# Designing a minibinder for Pseudomonas RNA 2',3'-cyclic phosphodiesterase

Target sequence: MTLSIEPQSRLFFALGCPAELRKTISRWRSSLSLRIGRPVPAANFHLTLLFLGAVNKAQIAEICAAASTVRVPGKRLTVVLDQLEVWRKSKVLVLTPQDALPELMLLSYALEQAMLSFGQDQERKEYRPHLSLIRDFQSSVPEADNQPEFALRADHFALYESHKGQYRVIADWPLVQPDKAG

Starting binder sequence: MKKGLSKKEQRRLRSEFLLEMFLSGRKELRKYSKKYGISKKMYREMDSLLFKVFAELYRKYGN

Predicted starting complex, target first:
Amino acid sequence: MTLSIEPQSRLFFALGCPAELRKTISRWRSSLSLRIGRPVPAANFHLTLLFLGAVNKAQIAEICAAASTVRVPGKRLTVVLDQLEVWRKSKVLVLTPQDALPELMLLSYALEQAMLSFGQDQERKEYRPHLSLIRDFQSSVPEADNQPEFALRADHFALYESHKGQYRVIADWPLVQPDKAG
Amino acid sequence: MKKGLSKKEQRRLRSEFLLEMFLSGRKELRKYSKKYGISKKMYREMDSLLFKVFAELYRKYGN
Repeated sequence: MTLSIEPQSRLFFALGCPAELRKTISRWRSSLSLRIGRPVPAANFHLTLLFLGAVNKAQIAEICAAASTVRVPGKRLTVVLDQLEVWRKSKVLVLTPQDALPELMLLSYALEQAMLSFGQDQERKEYRPHLSLIRDFQSSVPEADNQPEFALRADHFALYESHKGQYRVIADWPLVQPDKAG
Repeated sequence: MKKGLSKKEQRRLRSEFLLEMFLSGRKELRKYSKKYGISKKMYREMDSLLFKVFAELYRKYGN
């Protein structure tokens, strides 16, 4: 048994962006005609619920078991991404919802509570739902001919692994348990 | 009548109220935990209980 370096995975929980919506957002972003920053690949579009960062691979099974205990919100989500913002500190162009749903916020905080045992003991800032469009973006908010309004409909939340700029689903869970779908 | 909110609108308002109370309570818990040097273990227990209370109230009144 070696005690040197434990294998690590970079993990996060998110709502996935459906394929058709990825295409729609990508085309809309192209219409802005921006040449600044690094565009997020459309395949990587997502709405983060909770970043875990680097975790020991041996903990993944326990992380999934803890995630399966999350019982909120108990309903499907529609997140309407309708604001275009520049977050200057992180240097990203993002889509955000003007009306962040209480259900989305509670899901993020429920995951935070479930993950406390897995090295999540740093103070977490207030959750700000967003979808990143362009990284390394250091300009004012672009003018858009069409106001953004993208409905991200989610039936599941998922655990993703980030590896070499690609995201892979490790596991997913329904937002509504089958007995309660009615 | 001024009380013409639909059941859906009432549930939405209660959900927003509960979320705001949870966030405010969490903020105060952190502030005073730092002020009094409360252990990380005790802080985590209190934060977890605070969330449990609001999650249950959300299911009863907000959902």

All structures and effects on binding described here are computed predictions, not experimental measurements.

## Step 1: What does Ser15→Ala do to the binder?

Result: Ser15→Ala is predicted to strengthen binding. In the binder's first helix, both side chains rest against target Pro102. Alanine probably suits that nonpolar ring better than a hydroxyl does, and it also favors a helix. This variant becomes the template, the best design so far and the basis for further mutations.

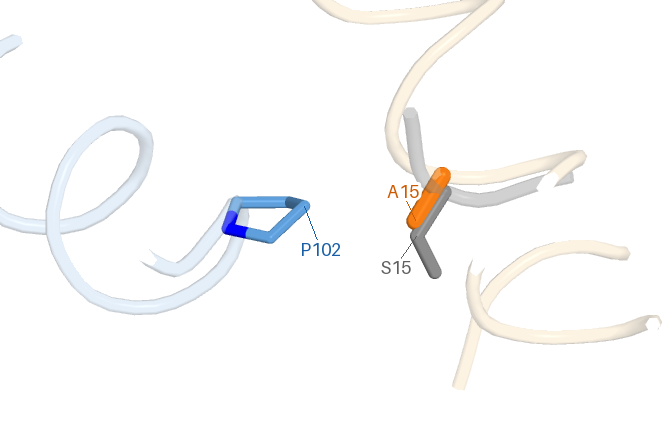
Ser15→Ala beside target Pro102, with the old side chain gray, the new one orange and target residues blue, as in all close-ups. These views use one predicted model apiece and draw its polar contacts as dashes; a bond that most other predictions lack is treated as absent in the text.

## Step 2: What follows from Phe51→Pro?

Result: With Phe51→Pro, predicted affinity falls sharply. From the second helix, the template's Phe51 packs against target Leu106, Tyr109, Ala110 and Gln113, whereas the variant cannot be placed with confidence. Proline probably costs both that broad contact and the regularity of the helix. The template keeps Phe51.

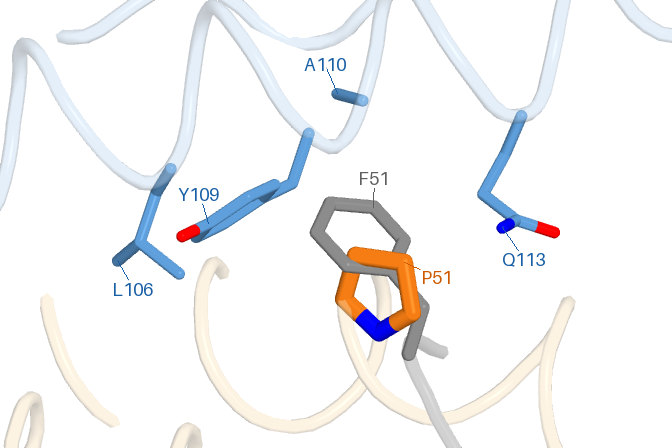
Phe51→Pro with target Leu106, Tyr109, Ala110 and Gln113.

## Step 3: How do Ala15→Lys, Leu19→Lys, Lys40→Gln and Arg44→Phe act together?

Result: The variant with these mutations is predicted to bind far more weakly, and its position on the target is uncertain. In the template, Ala15 and Leu19 touch target Pro102 and Met105 respectively. On the second helix, Lys40 grazes target Asp121 and Arg44 forms a salt bridge with it. Putting charges against nonpolar residues and removing them near an acid could both hurt, but the effects cannot be separated. None is kept.

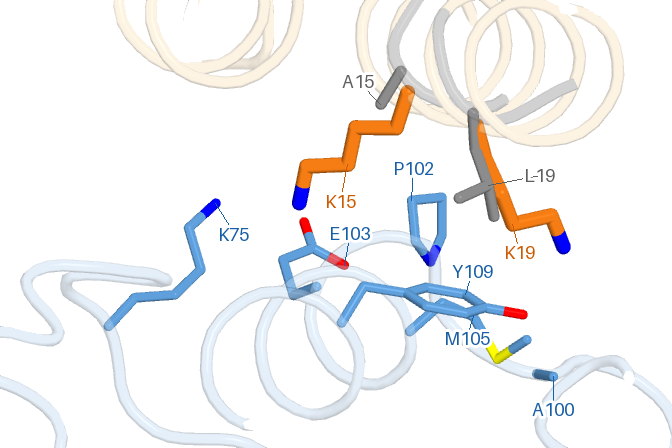
Leu19→Lys and Ala15→Lys, overlaid on the template's pose, near target Pro102, Met105 and Tyr109.

## Step 4: What happens with Arg12→Tyr, Glu16→Arg, Arg26→Ile and Tyr58→Leu?

Result: This combination makes the modelled interaction much weaker and leaves no reliable binding mode. It removes the salt bridges from binder Arg12 to target Asp99 and from binder Arg26 to target Glu112. It also replaces Tyr58, which hydrogen-bonds to target Glu103 and packs against Leu106. Arginine at 16 might relieve Glu16's repulsion with target Asp99, but any benefit is hidden in the group. The template is unchanged.

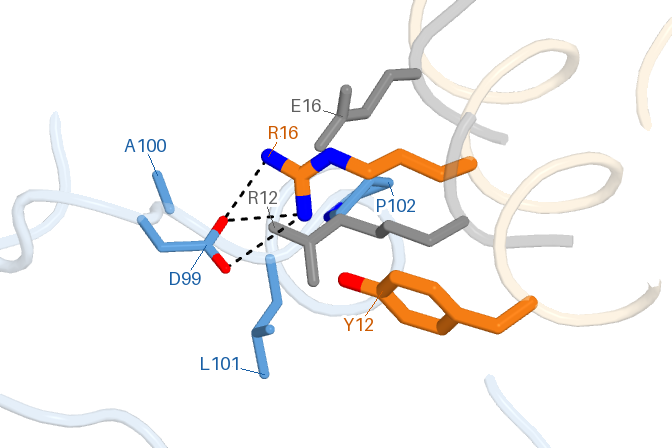
Arg12→Tyr and Glu16→Arg near target Asp99, Leu101 and Pro102.

## Step 5: What is the effect of Leu23→Glu, Phe54→Tyr and Tyr58→His?

Result: Together they are predicted to weaken binding greatly. The template's Leu23 lies against target Tyr109, while Phe54 and Tyr58 meet target Leu106. The variant has no dependable placement. Glutamate at 23 may be unwelcome on this acid-rich face of the target, although this step cannot single out a cause. All three mutations are dropped.

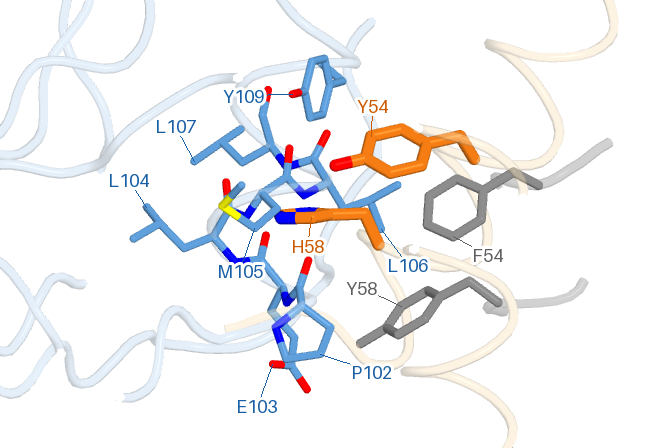
Tyr58→His and Phe54→Tyr, overlaid on the template's pose, near target Glu103 and Leu106.

## Step 6: What does Tyr58→Phe do?

Result: Tyr58→Phe leaves predicted affinity about the same. Without its hydroxyl, this second-helix residue loses the hydrogen bond to target Glu103, but the ring stays on Leu106 and also meets Pro102. Either the bond contributes little or the added packing offsets its loss. The template retains Tyr58.

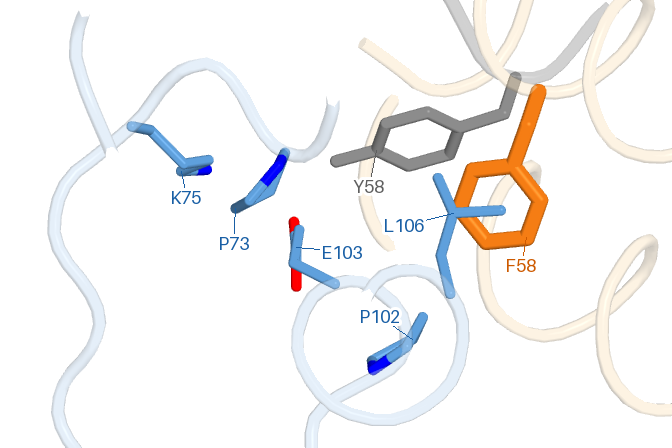
Tyr58→Phe with target Pro102, Glu103 and Leu106.

## Step 7: How does Arg26→Tyr fare?

Result: Arg26→Tyr is predicted to weaken binding. This first-helix position gives up its salt bridge to target Glu112, and the tyrosine instead packs against target Arg124 and hydrogen-bonds to its backbone.

Other contacts shift too. Binder Lys27 pairs with target Glu126, binder Arg30 and Asp47 engage target Arg124, and binder Arg44 stops packing against target Asp121. The new contacts apparently do not make up for those lost, and Arg26 stays.

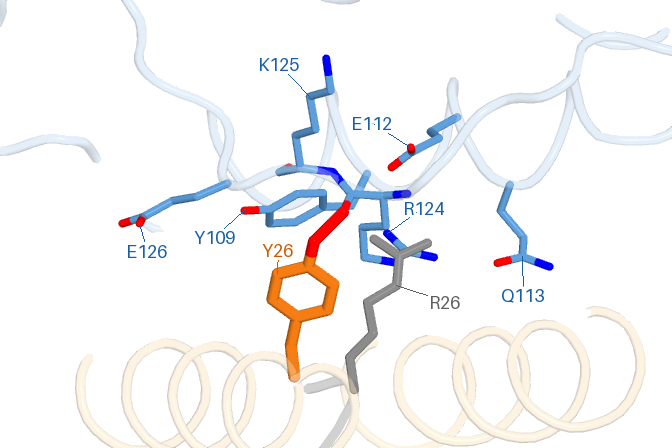
Arg26→Tyr near target Glu112, Arg124 and Glu126.

## Step 8: What comes of Leu23→Tyr?

Result: Predicted affinity drops steeply with Leu23→Tyr. Leucine on the first helix packs against target Tyr109, but with tyrosine there the complex cannot be modelled confidently. The larger, rigid ring may not fit the space beside Tyr109. The mutation is set aside.

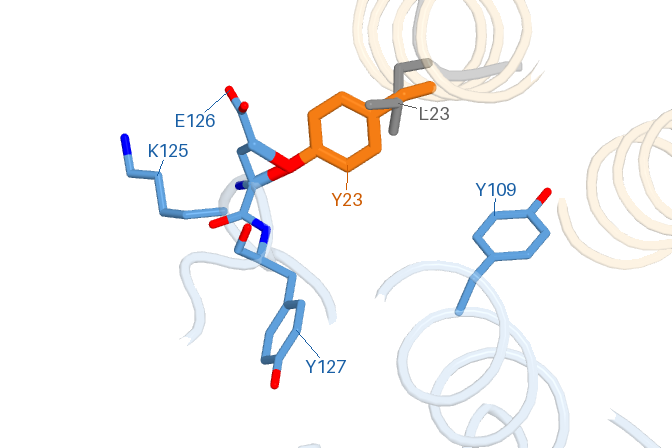
Leu23→Tyr near target Tyr109, Glu126 and Tyr127.

## Step 9: What changes with Arg59→Glu?

Result: The Arg59→Glu variant is predicted to bind more tightly. Near the end of the second helix, Arg59 has no lasting contact with the target, while Glu59 rests against Arg71 in a target loop. Replacing a like charge with an opposite one plausibly helps. The gain comes even though binder Arg12 loses its salt bridge to target Asp99 and binder Tyr58 its hydrogen bond to target Glu103. This variant becomes the template.

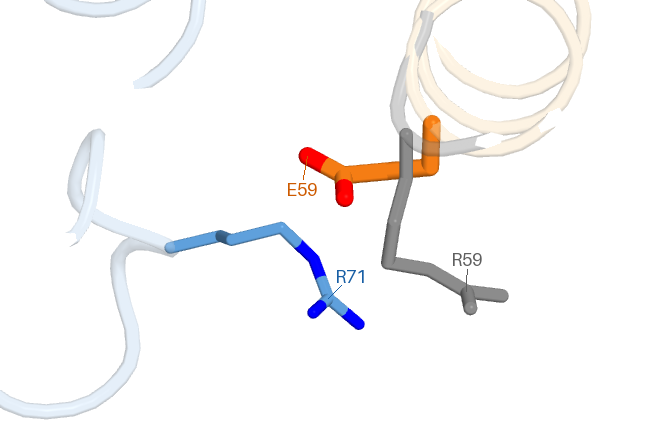
Arg59→Glu with target Arg71.

## Step 10: What does Arg26→Ile do on its own?

Result: Arg26→Ile is predicted to weaken binding severely, leaving the binder's placement in doubt. The template's arginine lies along target Tyr109 and forms a salt bridge with Glu112. Isoleucine has neither that reach nor that charge. Together with the tyrosine in step 7, this suggests that the position needs a long, positive side chain. Arg26 remains.

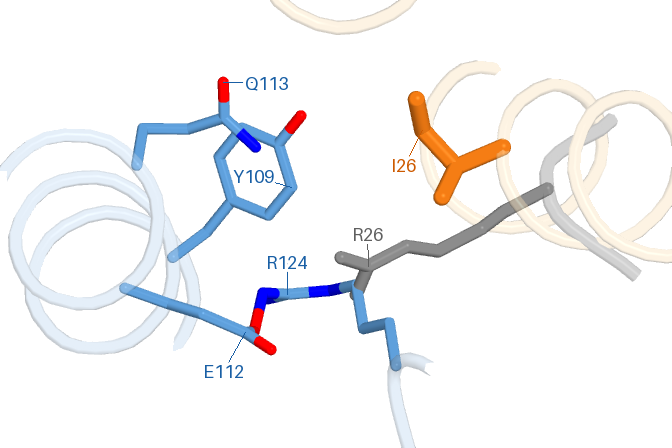
Arg26→Ile near target Tyr109 and Glu112.

## Step 11: How do Arg12→Val, Phe22→Tyr, Asp47→Leu and Phe54→Tyr combine?

Result: The modelled interaction gets far weaker with this set, and no clear binding mode emerges. In the template, Arg12 touches target Pro102 and pairs with Glu103, while Phe22 and Phe54 pack against target Tyr109 and Leu106 respectively. Replacing Asp47 removes a negative charge near target Glu112, which might help, but valine at 12 cannot form a salt bridge. No one mutation can be blamed, and none is adopted.

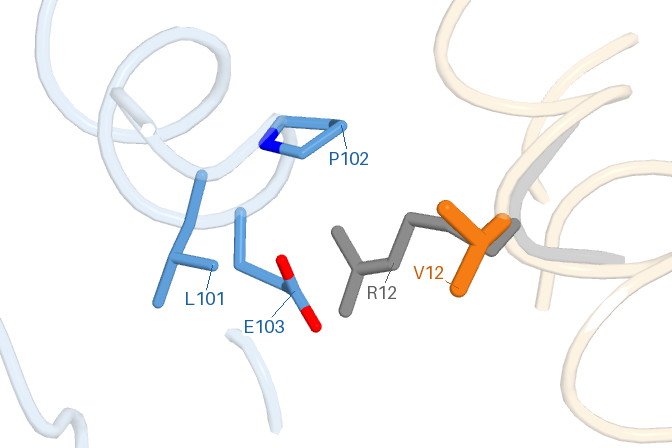
Arg12→Val, overlaid on the template's pose, with target Leu101, Pro102 and Glu103.

## Step 12: What follows from Ala15→Ser, Arg30→Tyr and Tyr58→Lys?

Result: With these three mutations, predicted affinity falls a long way and the docking becomes unreliable. Serine at 15 reverses the gain of step 1 beside target Pro102. Tyrosine cannot reproduce Arg30's salt bridge to target Glu123, and lysine at 58 replaces a ring on target Leu106 with a charged chain. Each could contribute, and the template stays as it is.

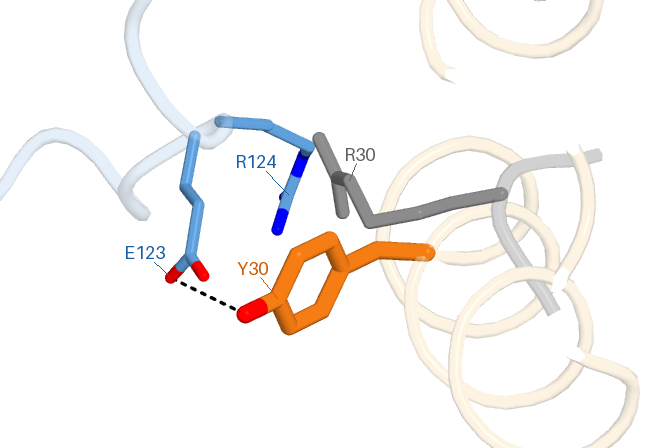
Arg30→Tyr near target Glu123 and Arg124.

## Step 13: What happens with Arg12→Ile, Arg30→Lys and Phe51→Trp?

Result: This variant is predicted to bind much more weakly, with no trustworthy model of the complex. Isoleucine removes the charge that Arg12 offers target Glu103. Lysine keeps the charge Arg30 offers target Glu123, but with shorter reach. Tryptophan may be too bulky for Phe51's site among target Leu106, Tyr109, Ala110 and Gln113, though it is not tested alone. The set is discarded.

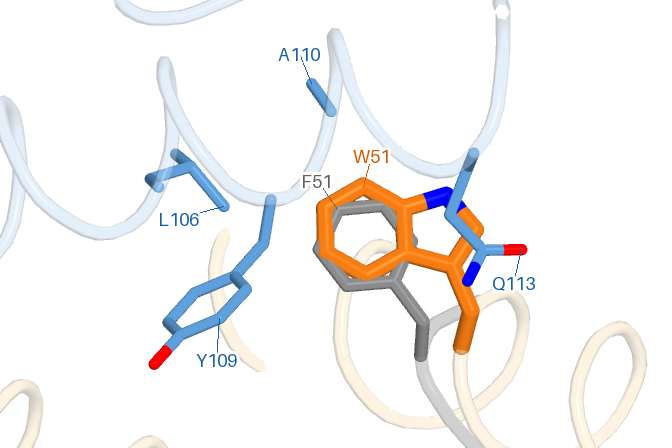
Phe51→Trp with target Leu106, Tyr109, Ala110 and Gln113.

## Step 14: What is the effect of Glu16→Lys, Leu23→Gln and Phe54→Leu?

Result: Predicted affinity rises with this trio. Glu16 only brushes target Pro102, whereas Lys16 forms a salt bridge with target Asp99. Gln23 replaces leucine's packing on target Tyr109 with a hydrogen bond, and Leu54 maintains the contact with target Leu106.

Elsewhere, binder Leu19 gains packing on target Tyr109, while binder Arg26 loses it and binder Arg12 leaves target Pro102. The new polar pairings are a plausible source of the gain, but none is isolated. All three mutations enter the template.

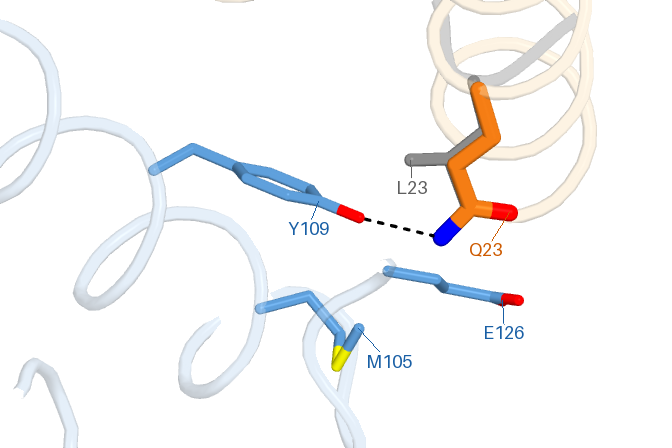
Leu23→Gln near target Met105, Tyr109 and Glu126.

## Step 15: How do Lys34→Asp, Lys40→Tyr, Arg44→Tyr and Asp47→His fare?

Result: Together they make the modelled interaction weaker. Position 34 has no stable target contact before or after. Tyr40 trades lysine's salt bridge with target Asp121 for a hydrogen bond to the backbone of Leu116. Tyr44 packs against target Leu116 and Ser117, where arginine only skims Leu116 and Asp121. His47 removes the like charge near target Glu112, hydrogen-bonds to Gln113 and touches Leu116.

Further contacts appear elsewhere, but binder Glu59 loses a salt bridge to target Arg71. The lost charge pairs may outweigh the additions. The template is unchanged.

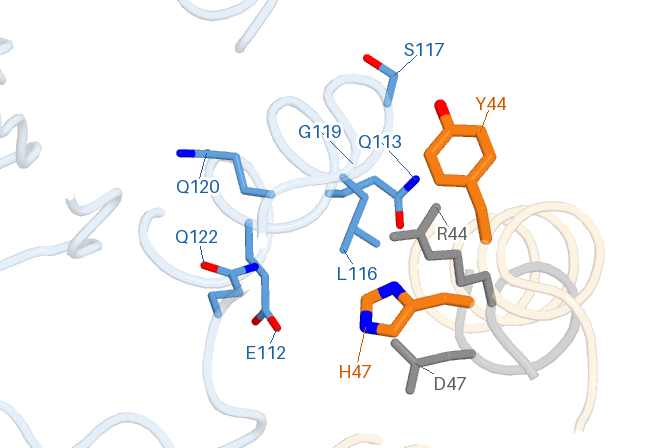
Arg44→Tyr and Asp47→His near target Glu112, Gln113, Leu116 and Ser117.

## Step 16: What comes of Leu13→Glu, Leu49→Ala, Leu54→Tyr and Tyr58→His?

Result: These mutations are predicted to strengthen binding. Positions 13 and 49 make no regular contact with the target in either design, and 54 and 58 both stay on target Leu106, so their own contacts do not explain the gain. Elsewhere, binder Arg26 regains packing on target Tyr109 and binder Arg30 pairs with target Glu123, while binder Leu19 leaves Tyr109 and the bridge from binder Glu59 to target Arg71 is lost.

Tyr54 and His58 also appear in step 5, which points to Leu23→Glu or the different surrounding sequence as the problem there. This variant becomes the template.

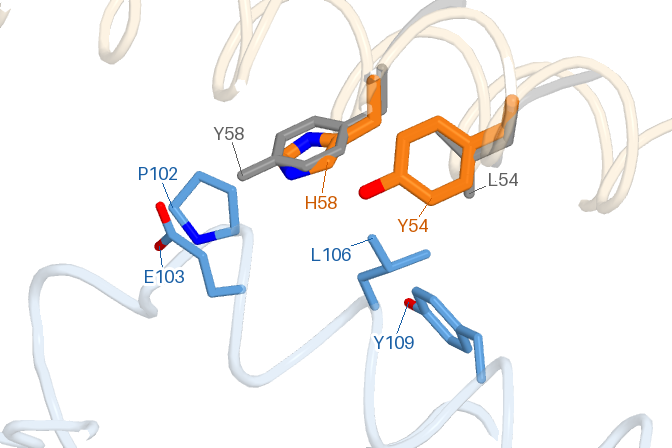
Tyr58→His and Leu54→Tyr near target Pro102, Glu103, Leu106 and Tyr109.

## Step 17: What does Leu19→Met do?

Result: Leu19→Met causes a large fall in predicted affinity, and the binder can no longer be positioned reliably. On the first helix, Leu19 packs against target Pro102 and Met105. Methionine is also nonpolar, so leucine's branched shape may matter, but the contacts leave the size of the loss unexplained. The template keeps Leu19.

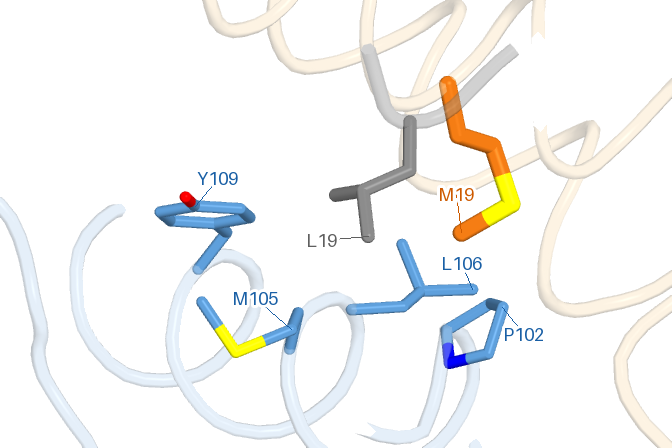
Leu19→Met, overlaid on the template's pose, near target Pro102, Met105, Leu106 and Tyr109.

## What the predictions favor for this target

The best design is the template from step 16, which has a confidently modelled interface and is predicted to bind far more tightly than the start. It carries Leu13→Glu, Ser15→Ala, Glu16→Lys, Leu23→Gln, Leu49→Ala, Phe54→Tyr, Tyr58→His and Arg59→Glu.

Final binder sequence: MKKGLSKKEQRRERAKFLLEMFQSGRKELRKYSKKYGISKKMYREMDSALFKVYAELHEKYGN

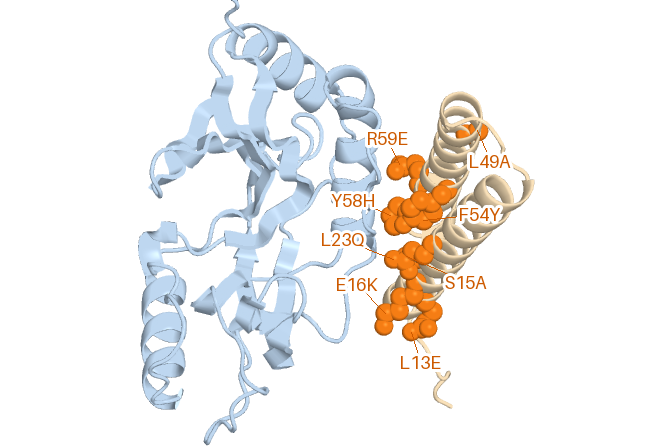
The final complex, with the target pale blue, the binder pale orange and side chains that differ from the start as orange spheres.

The predictions favor close packing along the target helix from Pro102 to Gln113. On the binder, that means a small alanine at 15 against Pro102, leucine at 19 against Pro102 and Met105, and phenylalanines at 22 and 51 against Tyr109, with Phe51 also covering Leu106, Ala110 and Gln113. Binder Gln23 and Ser48 add hydrogen bonds to target Tyr109 and Gln113 respectively. Positions 54 and 58 cover target Leu106 and accept more variety: Phe, Leu or Tyr at 54, and Tyr, Phe or His at 58.

Around this core, the models favor positive side chains facing the target's acids. Binder Arg12 and Lys16 pair with Asp99, Arg26 with Glu112 and Glu126, Arg30 with Glu123, and Arg44 with Asp121. Of these, only Arg26 is tested by single mutations. Glutamate is preferred to arginine at binder position 59, although its contact with target Arg71 does not persist in the final model.

The clearest mutations to avoid in the binder are proline at 51, tyrosine at 23, methionine at 19, and isoleucine or tyrosine at 26. More broadly, the predictions argue against trading salt bridges for extra neutral contacts.